# Designing a nanobody against a Streptomyces STAS domain protein

The target is a STAS domain-containing protein from Streptomyces.

Target sequence: MSLPASAGSTTDVGRLPFSGELDMDSVPGVSARAAELRANGATCLVLDVRHITFADSTAVNLLLQLRQDGPLTLRGPLPEQLFRLLELTGTLPMFEIDETGSTDAA

Starting nanobody, numbered sequentially along the chain: EVQLVESGGGLVQPGGSLRLSCAASDYTFSNYAMGWYRQAPGKGREFVAAILSDGFTTYADSVKGRFTISRDNSKNTVYLQMNSLRAEDTAVYYCAALDIRDYSTRYWGQGTQVTVSS

Predicted starting complex, target first:
């Protein structure tokens, strides 16, 4: 049985759960998982940000890079600390945010 | 309260330059993300530029290439160099600070007026 080509997965959603601190220690792992999902045919990523307890400039860089690499949705609501960081840096409008969980469907 | 003091505003001709300063009184300045916002009469407050503690910067599209944010941690000061000013840049400019370790607290300055008039 041959593996299907990526062309048949144009609607595939790659999901990235996360909890804890999104910083220089954790960003490489999240970045690697995001790249893996896209390489395996995900045409949109959904990053679950609801359980992020801390984010810094490394997190902002990651989110911007993921958005530049392809379609990205943040499964919110955003934790207050992340929201304020994105608001202060003026990057908040750059992200699609799913506050209601409409992207939660299997 | 009196933790952020803006200065450098004034009247300038179109095409001119101004440099805004925002001095912070707190010795933990290096832990703050700093930003500039502006509010024109009858409009909402809008983002202009931000600089994080590690030097990472962002800019609103409307000012990119004309404005430069920088910080001098030895003076607890953030700057906004504004070049090629236009009438639509006329606003009260506010400095803002956010402690990246305790994001429950956000500080604002009292603002400084910038007027670009031909």
């Amino acid at each position: 049985m041959s593996l299907p080509a990526s062309a048949g997965s144009t609607t595939d959603v790659g999901r990235l759960p996360f909890s804890g601190e999104l910083d220089m220690d954790s960003v490489p792992g999240v970045s690697a998982r995001a790249a893996e999902l896209r390489a395996n045919g995900a045409t949109c990523l959904v990053l679950d940000v609801r359980h992020i307890t801390f984010a810094d400039s490394t997190a902002v860089n990651l989110l911007l890079q993921l958005r530049q690499d392809g379609p990205l949705t943040l499964r919110g609501p955003l934790p207050e600390q992340l929201f304020r960081l994105l608001e202060l840096t003026g990057t908040l409008p750059m992200f699609e945010i799913d506050e209601t969980g409409s992207t939660d469907a299997a | 309260e009196v933790q952020l003091v803006e200065s450098g505003g004034g009247l300038v001709q179109p095409g001119g330059s101004l440099r805004l300063s925002c001095a912070a009184s707190d010795y933990t300045f290096s832990n703050y993300a700093m930003g500039w916002y502006r509010q024109a009469p009858g409009k909402g407050r809008e983002f202009v530029a931000a600089i994080l503690s590690d030097g990472f910067t962002t800019y609103a599209d409307s000012v990119k290439g004309r404005f430069t944010i920088s910080r001098d941690n030895s003076k607890n000061t953030v700057y906004l160099q504004m070049n090629s000013l236009r009438a639509e840049d006329t606003a009260v400019y506010y400095c803002a600070a956010l402690d990246i370790r305790d994001y429950s607290t956000r500080y604002w300055g009292q603002g400084t007026q910038v007027t670009v008039s031909s």

Nothing here has been measured: all structures and effects on binding are a model's predictions.

## Phenylalanine 56 to isoleucine

Is the phenylalanine 56 to isoleucine variant worse at binding than the starting design? Yes, it is predicted to be worse. The binder's Phe56, in CDR2, rests against Val60 and Asn61 on a target helix. The smaller isoleucine may cover that surface poorly, but the variant cannot be placed reliably, so its contacts are unknown. The starting design remains the current lead.

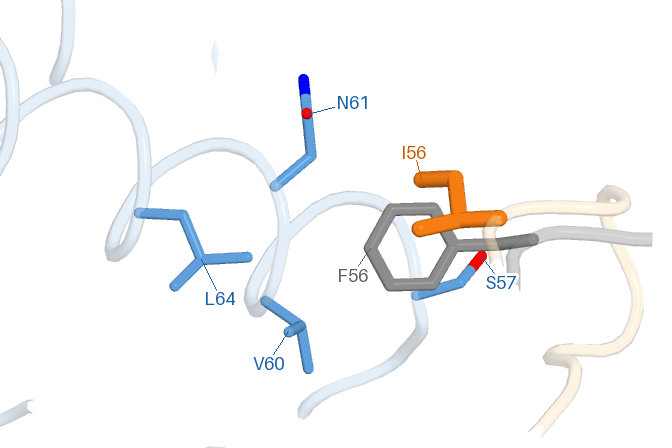
Phenylalanine 56 to isoleucine, with the old side chain in gray, the new one in orange, and target Ser57, Val60, Asn61 and Leu64 in blue. Each close-up shows one of several predicted models, with close polar atoms joined by dashes; the text goes by what most predictions agree on, which may be fewer bonds.

## Arginine 106 to isoleucine

After arginine 106 to isoleucine, does the nanobody bind more or less avidly? Far more avidly, the model suggests. In CDR3, Arg106 forms a salt bridge with target Glu87 but also sits near the like charge of target Arg84. Isoleucine lies against target Glu87 and Leu88, so relief from repulsion and added nonpolar contact probably outweigh the lost salt bridge. Elsewhere, binder Ile100 reaches target Phe54, while binder Tyr37 loses its packing against target Leu88. This variant becomes the current lead.

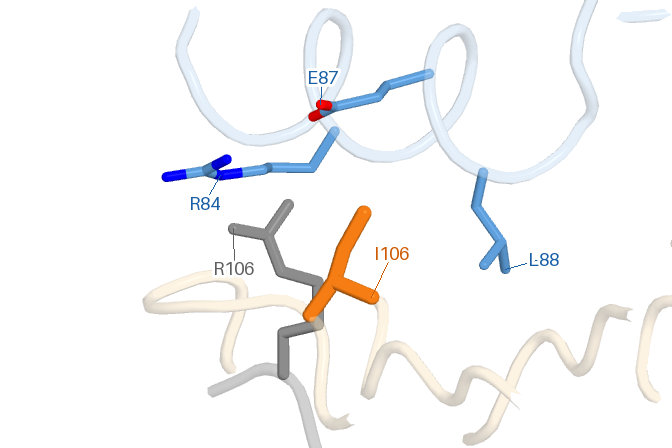
Arginine 106 to isoleucine, beside target Arg84, Glu87 and Leu88.

## Leucine 52 to glutamine and leucine 98 to isoleucine

What do leucine 52 to glutamine and leucine 98 to isoleucine do to the strength of the complex? They weaken it greatly in the prediction, and neither is kept. In the current lead, Leu52 of CDR2 touches target Ser57, and Leu98 of CDR3 meets target Arg84 and Leu88. One replacement adds polarity and the other moves a branch toward the backbone. Without a dependable structure for the variant, or either change alone, the blame cannot be assigned.

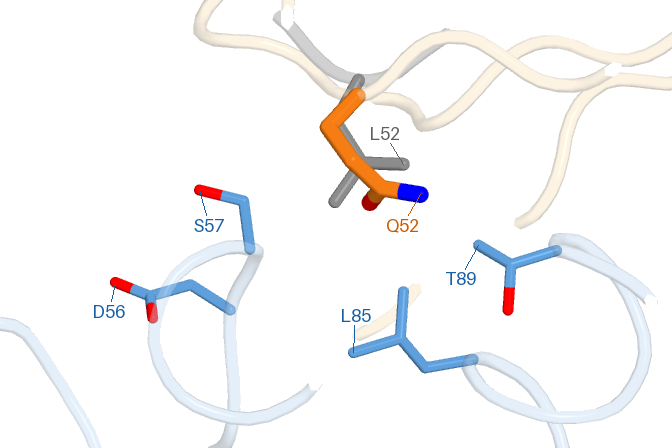
Leucine 52 to glutamine, overlaid on the earlier design's pose, with target Asp56, Ser57, Leu85 and Thr89.

## Phenylalanine 56 to isoleucine, alongside Ile106

Is phenylalanine 56 to isoleucine deleterious now that the binder carries Ile106? Yes, it is predicted to be severely so, and the current lead stays. The ring spans target Ser57, Val60 and Asn61, whereas isoleucine reaches only Ser57. Both side chains are hydrophobic, which suggests that the breadth of the ring matters here.

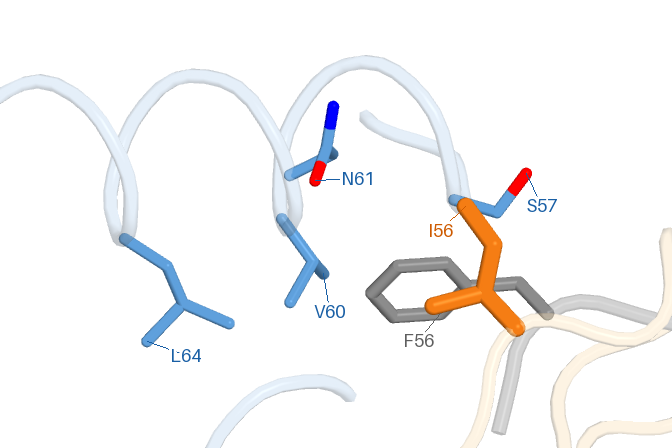
Phenylalanine 56 to isoleucine, facing target Ser57, Val60, Asn61 and Leu64.

## Phenylalanine 56 to glutamine

Does phenylalanine 56 to glutamine give tighter, looser or the same binding? Looser, by the model's estimate. Glutamine also keeps only target Ser57 and lets go of Val60 and Asn61, although binder Leu98 gains contact with target Leu85. A flexible polar chain seems no substitute for the flat ring either, so Phe56 stays.

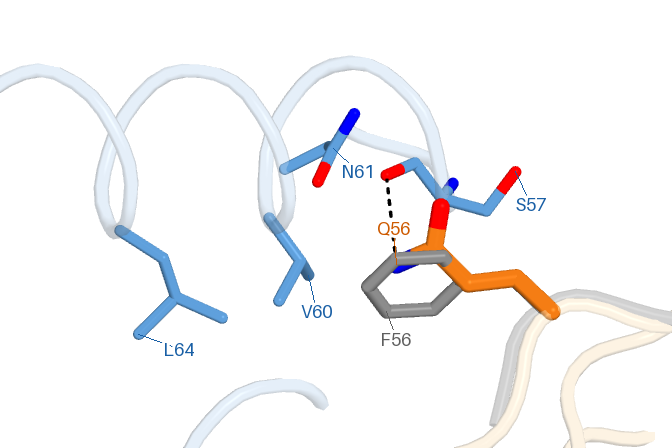
Phenylalanine 56 to glutamine, with target Ser57, Val60, Asn61 and Leu64.

## Tyrosine 103 to leucine

Does binding drop in the tyrosine 103 to leucine variant? Yes, predicted binding drops. Tyr103, in CDR3, lies along target Glu80 and Gln81, while leucine only grazes Gln81. Binder Tyr37 regains its packing against target Leu88, but in this version of the binder the leucine apparently finds little to hold. The current lead is unchanged.

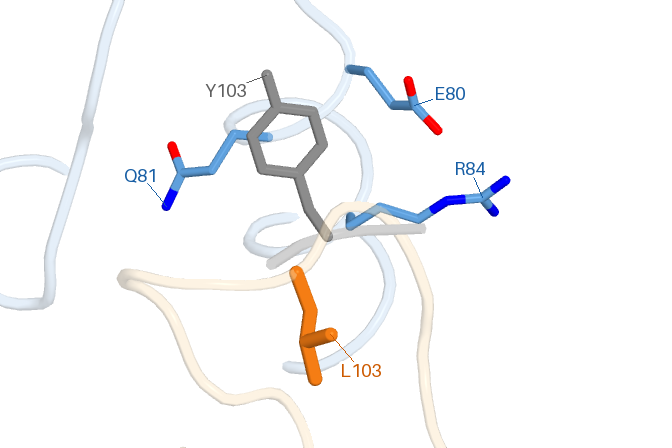
Tyrosine 103 to leucine, near target Glu80, Gln81 and Arg84.

## Asparagine 31 to aspartate and leucine 52 to phenylalanine

Is the variant with asparagine 31 to aspartate and leucine 52 to phenylalanine worse at binding than the current lead? No, it is predicted to be better, and both replacements are carried forward. Position 31, in CDR1, has no lasting contact with the target in either form. At position 52, leucine touches only target Ser57, while phenylalanine extends to Leu85 and Thr89. Binder Leu98 also picks up target Leu85. Fuller coverage of this helix by the ring is the likelier explanation, though the two replacements' contributions are not separated.

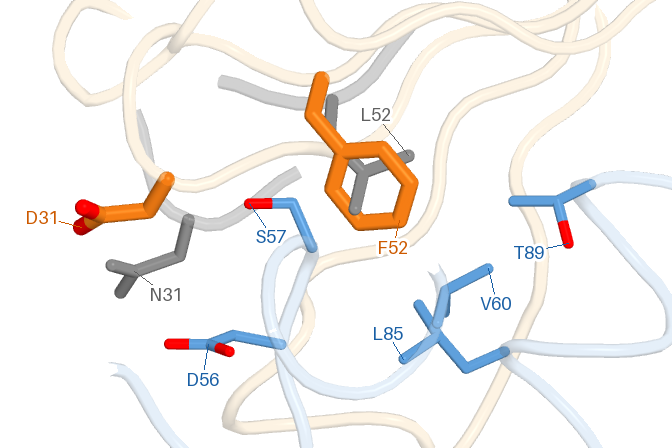
Leucine 52 to phenylalanine and asparagine 31 to aspartate, with target Asp56, Ser57, Val60, Leu85 and Thr89.

## Phenylalanine 52 to leucine and phenylalanine 56 to isoleucine

After phenylalanine 52 to leucine and phenylalanine 56 to isoleucine, is binding more or less avid? Far less avid, according to the model. Binder position 52 keeps target Ser57 and Thr89 but trades Leu85 for Val60. Position 56 keeps target Asn61 and loses Ser57 and Val60. Removing both CDR2 rings probably thins the packing more than a new contact between binder Ile100 and target Asp56 can offset. Both phenylalanines stay.

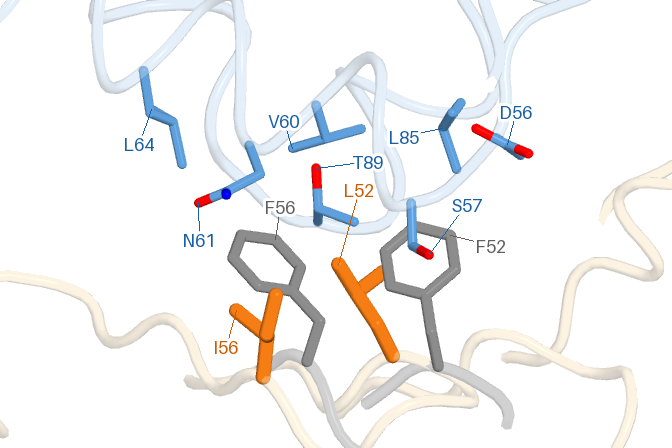
Phenylalanine 52 to leucine and phenylalanine 56 to isoleucine, among target residues including Ser57, Val60, Asn61, Leu85 and Thr89.

## Leucine 98 to isoleucine and serine 104 to glycine

How do leucine 98 to isoleucine and serine 104 to glycine affect the strength of the complex? They are predicted to weaken it sharply, and both are discarded. In CDR3, Leu98 nestles against target Arg84, Leu85 and Leu88, while Ser104 just brushes Arg84. The variant has no trustworthy placement on the target. Altered branching could spoil the fit, or glycine could loosen the loop. Both variants containing Ile98 fare badly, but each carries a second replacement.

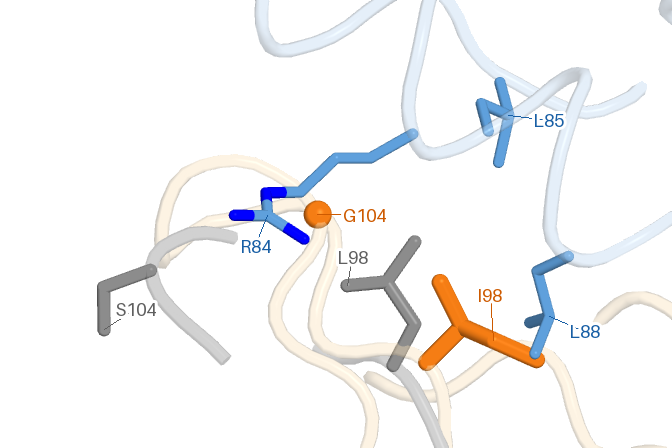
Leucine 98 to isoleucine and serine 104 to glycine, overlaid on the earlier design's pose, with target Arg84, Leu85 and Leu88.

## Tyrosine 103 to aspartate

Is tyrosine 103 to aspartate deleterious to binding? No, it is about neutral in the prediction. The binder's Tyr103 now touches target Glu80, Gln81 and Arg84, and its backbone forms a hydrogen bond with Arg84. Aspartate makes no persistent contact. Perhaps the tyrosine's contacts add little overall, or a negative charge in the neighborhood of Arg84 compensates. The current lead keeps tyrosine.

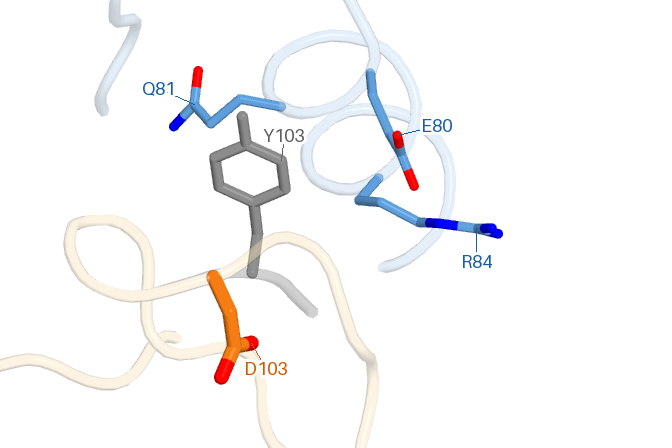
Tyrosine 103 to aspartate, with target Glu80, Gln81 and Arg84.

## Tyrosine 103 to isoleucine

What is the verdict on tyrosine 103 to isoleucine: tighter, looser or the same? Looser, as computed, so it is set aside. Isoleucine retains the contacts with target Glu80, Gln81 and Arg84, including the backbone hydrogen bond. Target Leu88 gains binder Phe47 as a neighbor and loses binder Ile106. These contacts do not explain the decline.

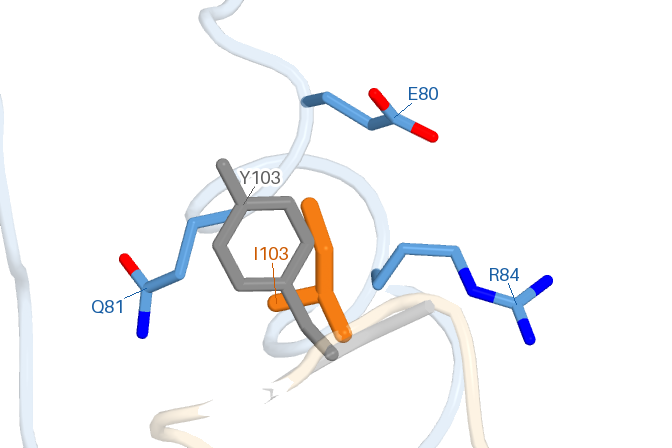
Tyrosine 103 to isoleucine, beside target Glu80, Gln81 and Arg84.

## Tyrosine 103 to tryptophan

Does binding fall with tyrosine 103 to tryptophan? No, it is expected to hold roughly steady. The larger ring meets the same target residues, Glu80, Gln81 and Arg84, and the backbone hydrogen bond persists, while binder Ile106 loses touch with target Leu88. Extra aromatic surface seems to buy nothing here, and the current lead stands.

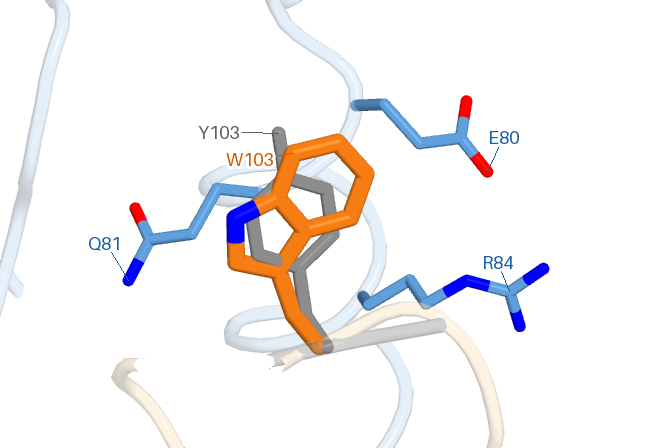
Tyrosine 103 to tryptophan, near target Glu80, Gln81 and Arg84.

## Threonine 58 to serine

Is the threonine 58 to serine variant a worse binder than the current lead? Yes, it is predicted to be much worse, and threonine stays. Either residue at this CDR2 position forms a hydrogen bond with the backbone of target Thr89, so the contacts leave the loss unexplained. Threonine's extra methyl group may fill space or hold the hydroxyl in position.

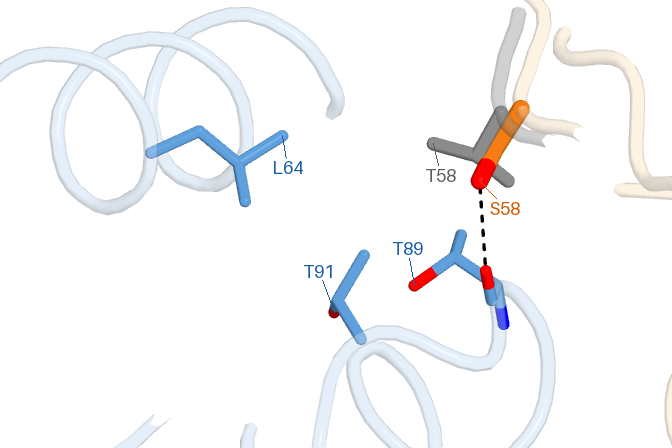
Threonine 58 to serine, with target Leu64, Thr89 and Thr91.

## Methionine 34 to valine

After methionine 34 to valine, does the nanobody bind more or less avidly? Apparently neither, as modelled binding is about unchanged. Met34, in CDR1, only skims target Leu88, and valine has no regular target partner. Binder Phe52 gains target Val60, binder Ile100 gains target Asp56 and Leu85, and binder Ile106 loses target Leu88. Position 34 seems peripheral to the interface, and the replacement is not adopted.

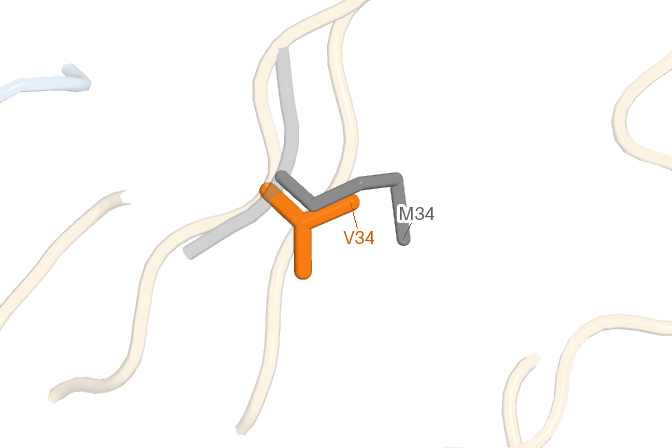
Methionine 34 to valine, with no target residue near enough to be drawn.

## Alanine 50 to methionine

What does alanine 50 to methionine do to the complex? It greatly weakens the predicted binding, so alanine stays. Both residues sit against target Thr89 from the start of CDR2, but the surroundings shift. Binder Tyr37 loses its hydrogen bond to the backbone of target Glu87, binder Leu98 leaves target Arg84 and Leu85, and binder Tyr103 gains target Leu85 and Leu88. The long side chain plausibly crowds a space suited to a methyl group.

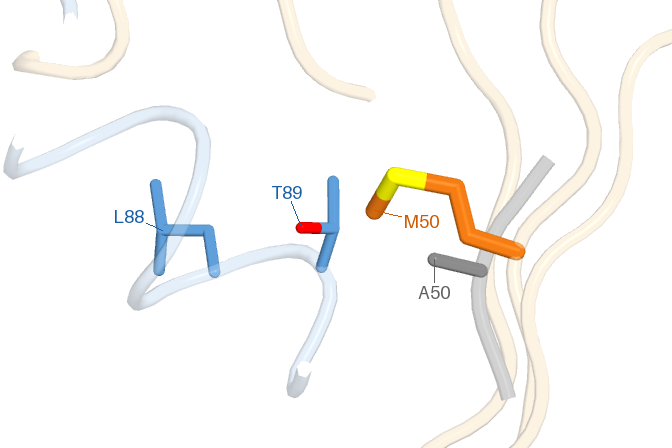
Alanine 50 to methionine, beside target Leu88 and Thr89.

## Isoleucine 100 to methionine

Is isoleucine 100 to methionine deleterious to binding? Yes, strongly so in the model, and it is dropped. Ile100, in CDR3, leans on Phe54 in a target loop, and its backbone forms a hydrogen bond with target Gln81. Methionine meets target Asp56 and Leu85 instead. Binder Arg101 also loses target Phe54, while binder Tyr103 gives up target Glu80 and its hydrogen bond to Arg84, gaining one to the backbone of target Ala55. The stiffer, branched isoleucine may help seat the whole of CDR3.

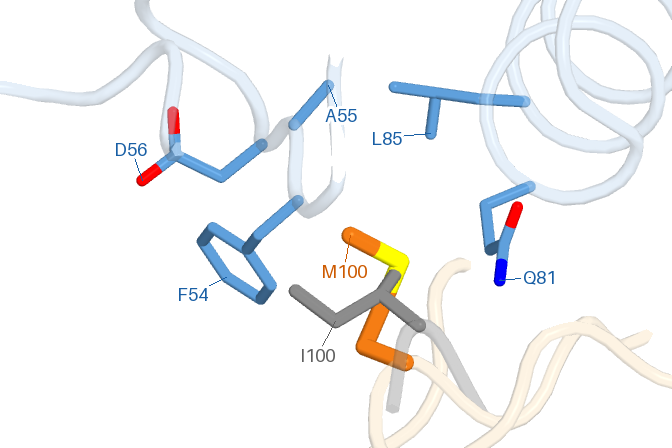
Isoleucine 100 to methionine, with target Phe54, Ala55, Asp56, Gln81 and Leu85.

## Threonine 58 to asparagine

Is binding tighter, looser or the same with threonine 58 to asparagine? Looser, the model predicts, so the current lead stays. Asparagine, like serine, preserves the hydrogen bond to the backbone of target Thr89. Since both do worse despite keeping that bond, threonine's particular shape probably matters too.

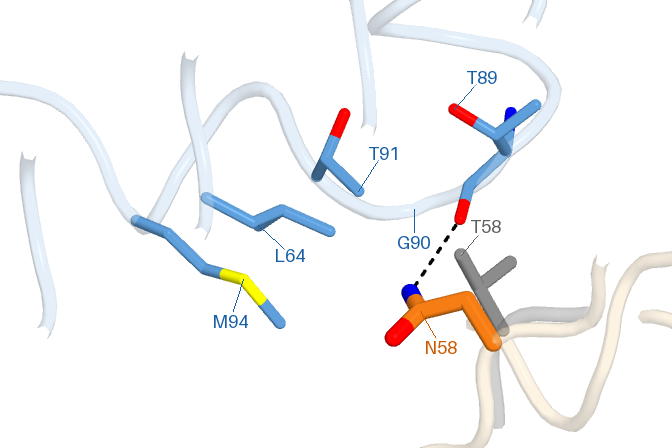
Threonine 58 to asparagine, with target Leu64, Thr89, Gly90, Thr91 and Met94.

## Tyrosine 103 to leucine, alongside Asp31 and Phe52

Does binding drop with tyrosine 103 to leucine, now that the binder carries Asp31 and Phe52? No, predicted binding climbs, and this variant becomes the current lead. Leucine keeps the contact and backbone hydrogen bond with target Arg84 but exchanges polar Glu80 and Gln81 for hydrophobic Leu85 and Leu88. Binder Phe47 gains target Leu88, and binder Ile100 gains target Asp56 and Leu85. Meanwhile, binder Leu98 releases target Arg84 and Leu85, and binder Tyr37 loses its bond to the backbone of target Glu87.

Earlier, the same replacement found almost nothing to touch and did worse. The intervening replacements presumably seat the binder so that Leu103 can reach the target's leucines.

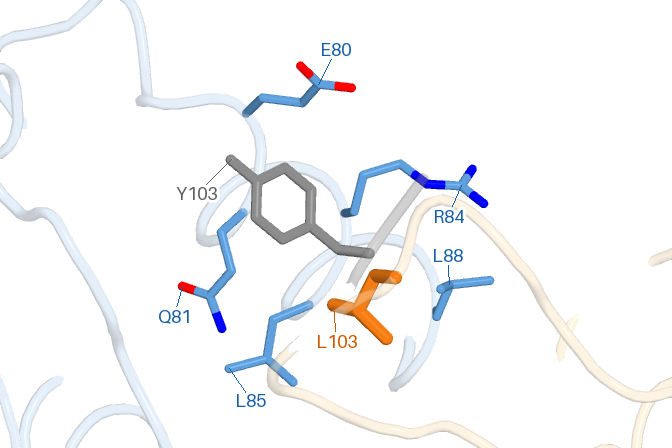
Tyrosine 103 to leucine, with target Glu80, Gln81, Arg84, Leu85 and Leu88.

## Aspartate 54 to arginine

Is the aspartate 54 to arginine variant worse at binding than the current lead? Yes, it is computed to be worse, and it is not kept. The binder's Asp54, in CDR2, forms a hydrogen bond with target Ser57, which arginine merely rests against. Binder Asp31 now bonds to Ser57 but comes near the like charge of target Asp56. Binder Phe47, Ala50 and Phe52 lose target Leu88, Thr89 and Leu85, respectively, suggesting that the long, positive side chain shifts the binder out of its close fit.

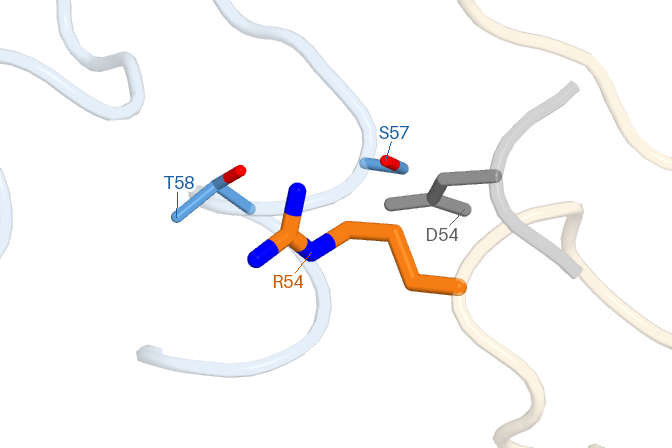
Aspartate 54 to arginine, beside target Ser57 and Thr58.

## The final design

The best design overall combines asparagine 31 to aspartate, leucine 52 to phenylalanine, tyrosine 103 to leucine and arginine 106 to isoleucine. It is predicted to bind far better than the starting nanobody, and its interface is modelled with confidence.

Final sequence: EVQLVESGGGLVQPGGSLRLSCAASDYTFSDYAMGWYRQAPGKGREFVAAIFSDGFTTYADSVKGRFTISRDNSKNTVYLQMNSLRAEDTAVYYCAALDIRDLSTIYWGQGTQVTVSS

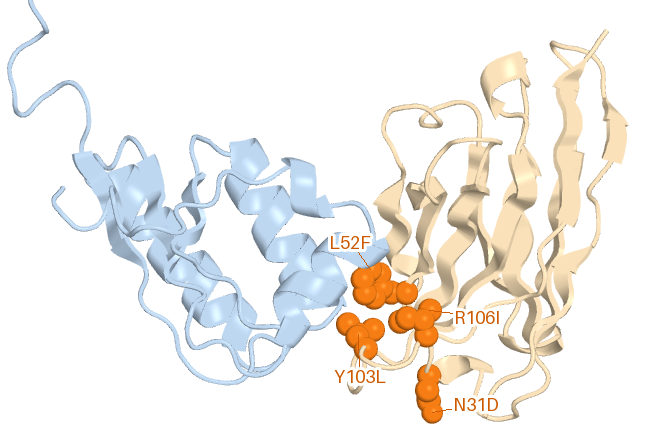
The whole final complex, with the target in pale blue, the binder in pale orange and the side chains that differ from the start as orange spheres.

## What this target wants from a binder

The predictions favor closely fitted nonpolar side chains over the target's helical Leu85, Leu88 and Thr89. The binder covers this patch with framework Phe47, a small Ala50, an aromatic Phe52, and aliphatic Leu98, Leu103 and Ile106. At position 106, isoleucine is much preferred to an arginine near target Arg84, even at the cost of a salt bridge. Leucine at 103 helps only in the design carrying Asp31 and Phe52.

Around that patch, the model prefers the binder's Phe56 ring across target Ser57, Val60 and Asn61, and its Ile100 against target Phe54. Hydrogen bonds join binder Asp54 to target Ser57, binder Thr58 and Tyr37 to the target backbone at Thr89 and Leu88, and the CDR3 backbone to target Gln81 and Arg84.

On the binder, the predictions argue against bulk at position 50, arginine at 54 or 106, and loss of the ring at 56. They also discourage treating similar residues as interchangeable: serine at 58 and methionine at 100 look conservative, yet each carries a large predicted cost.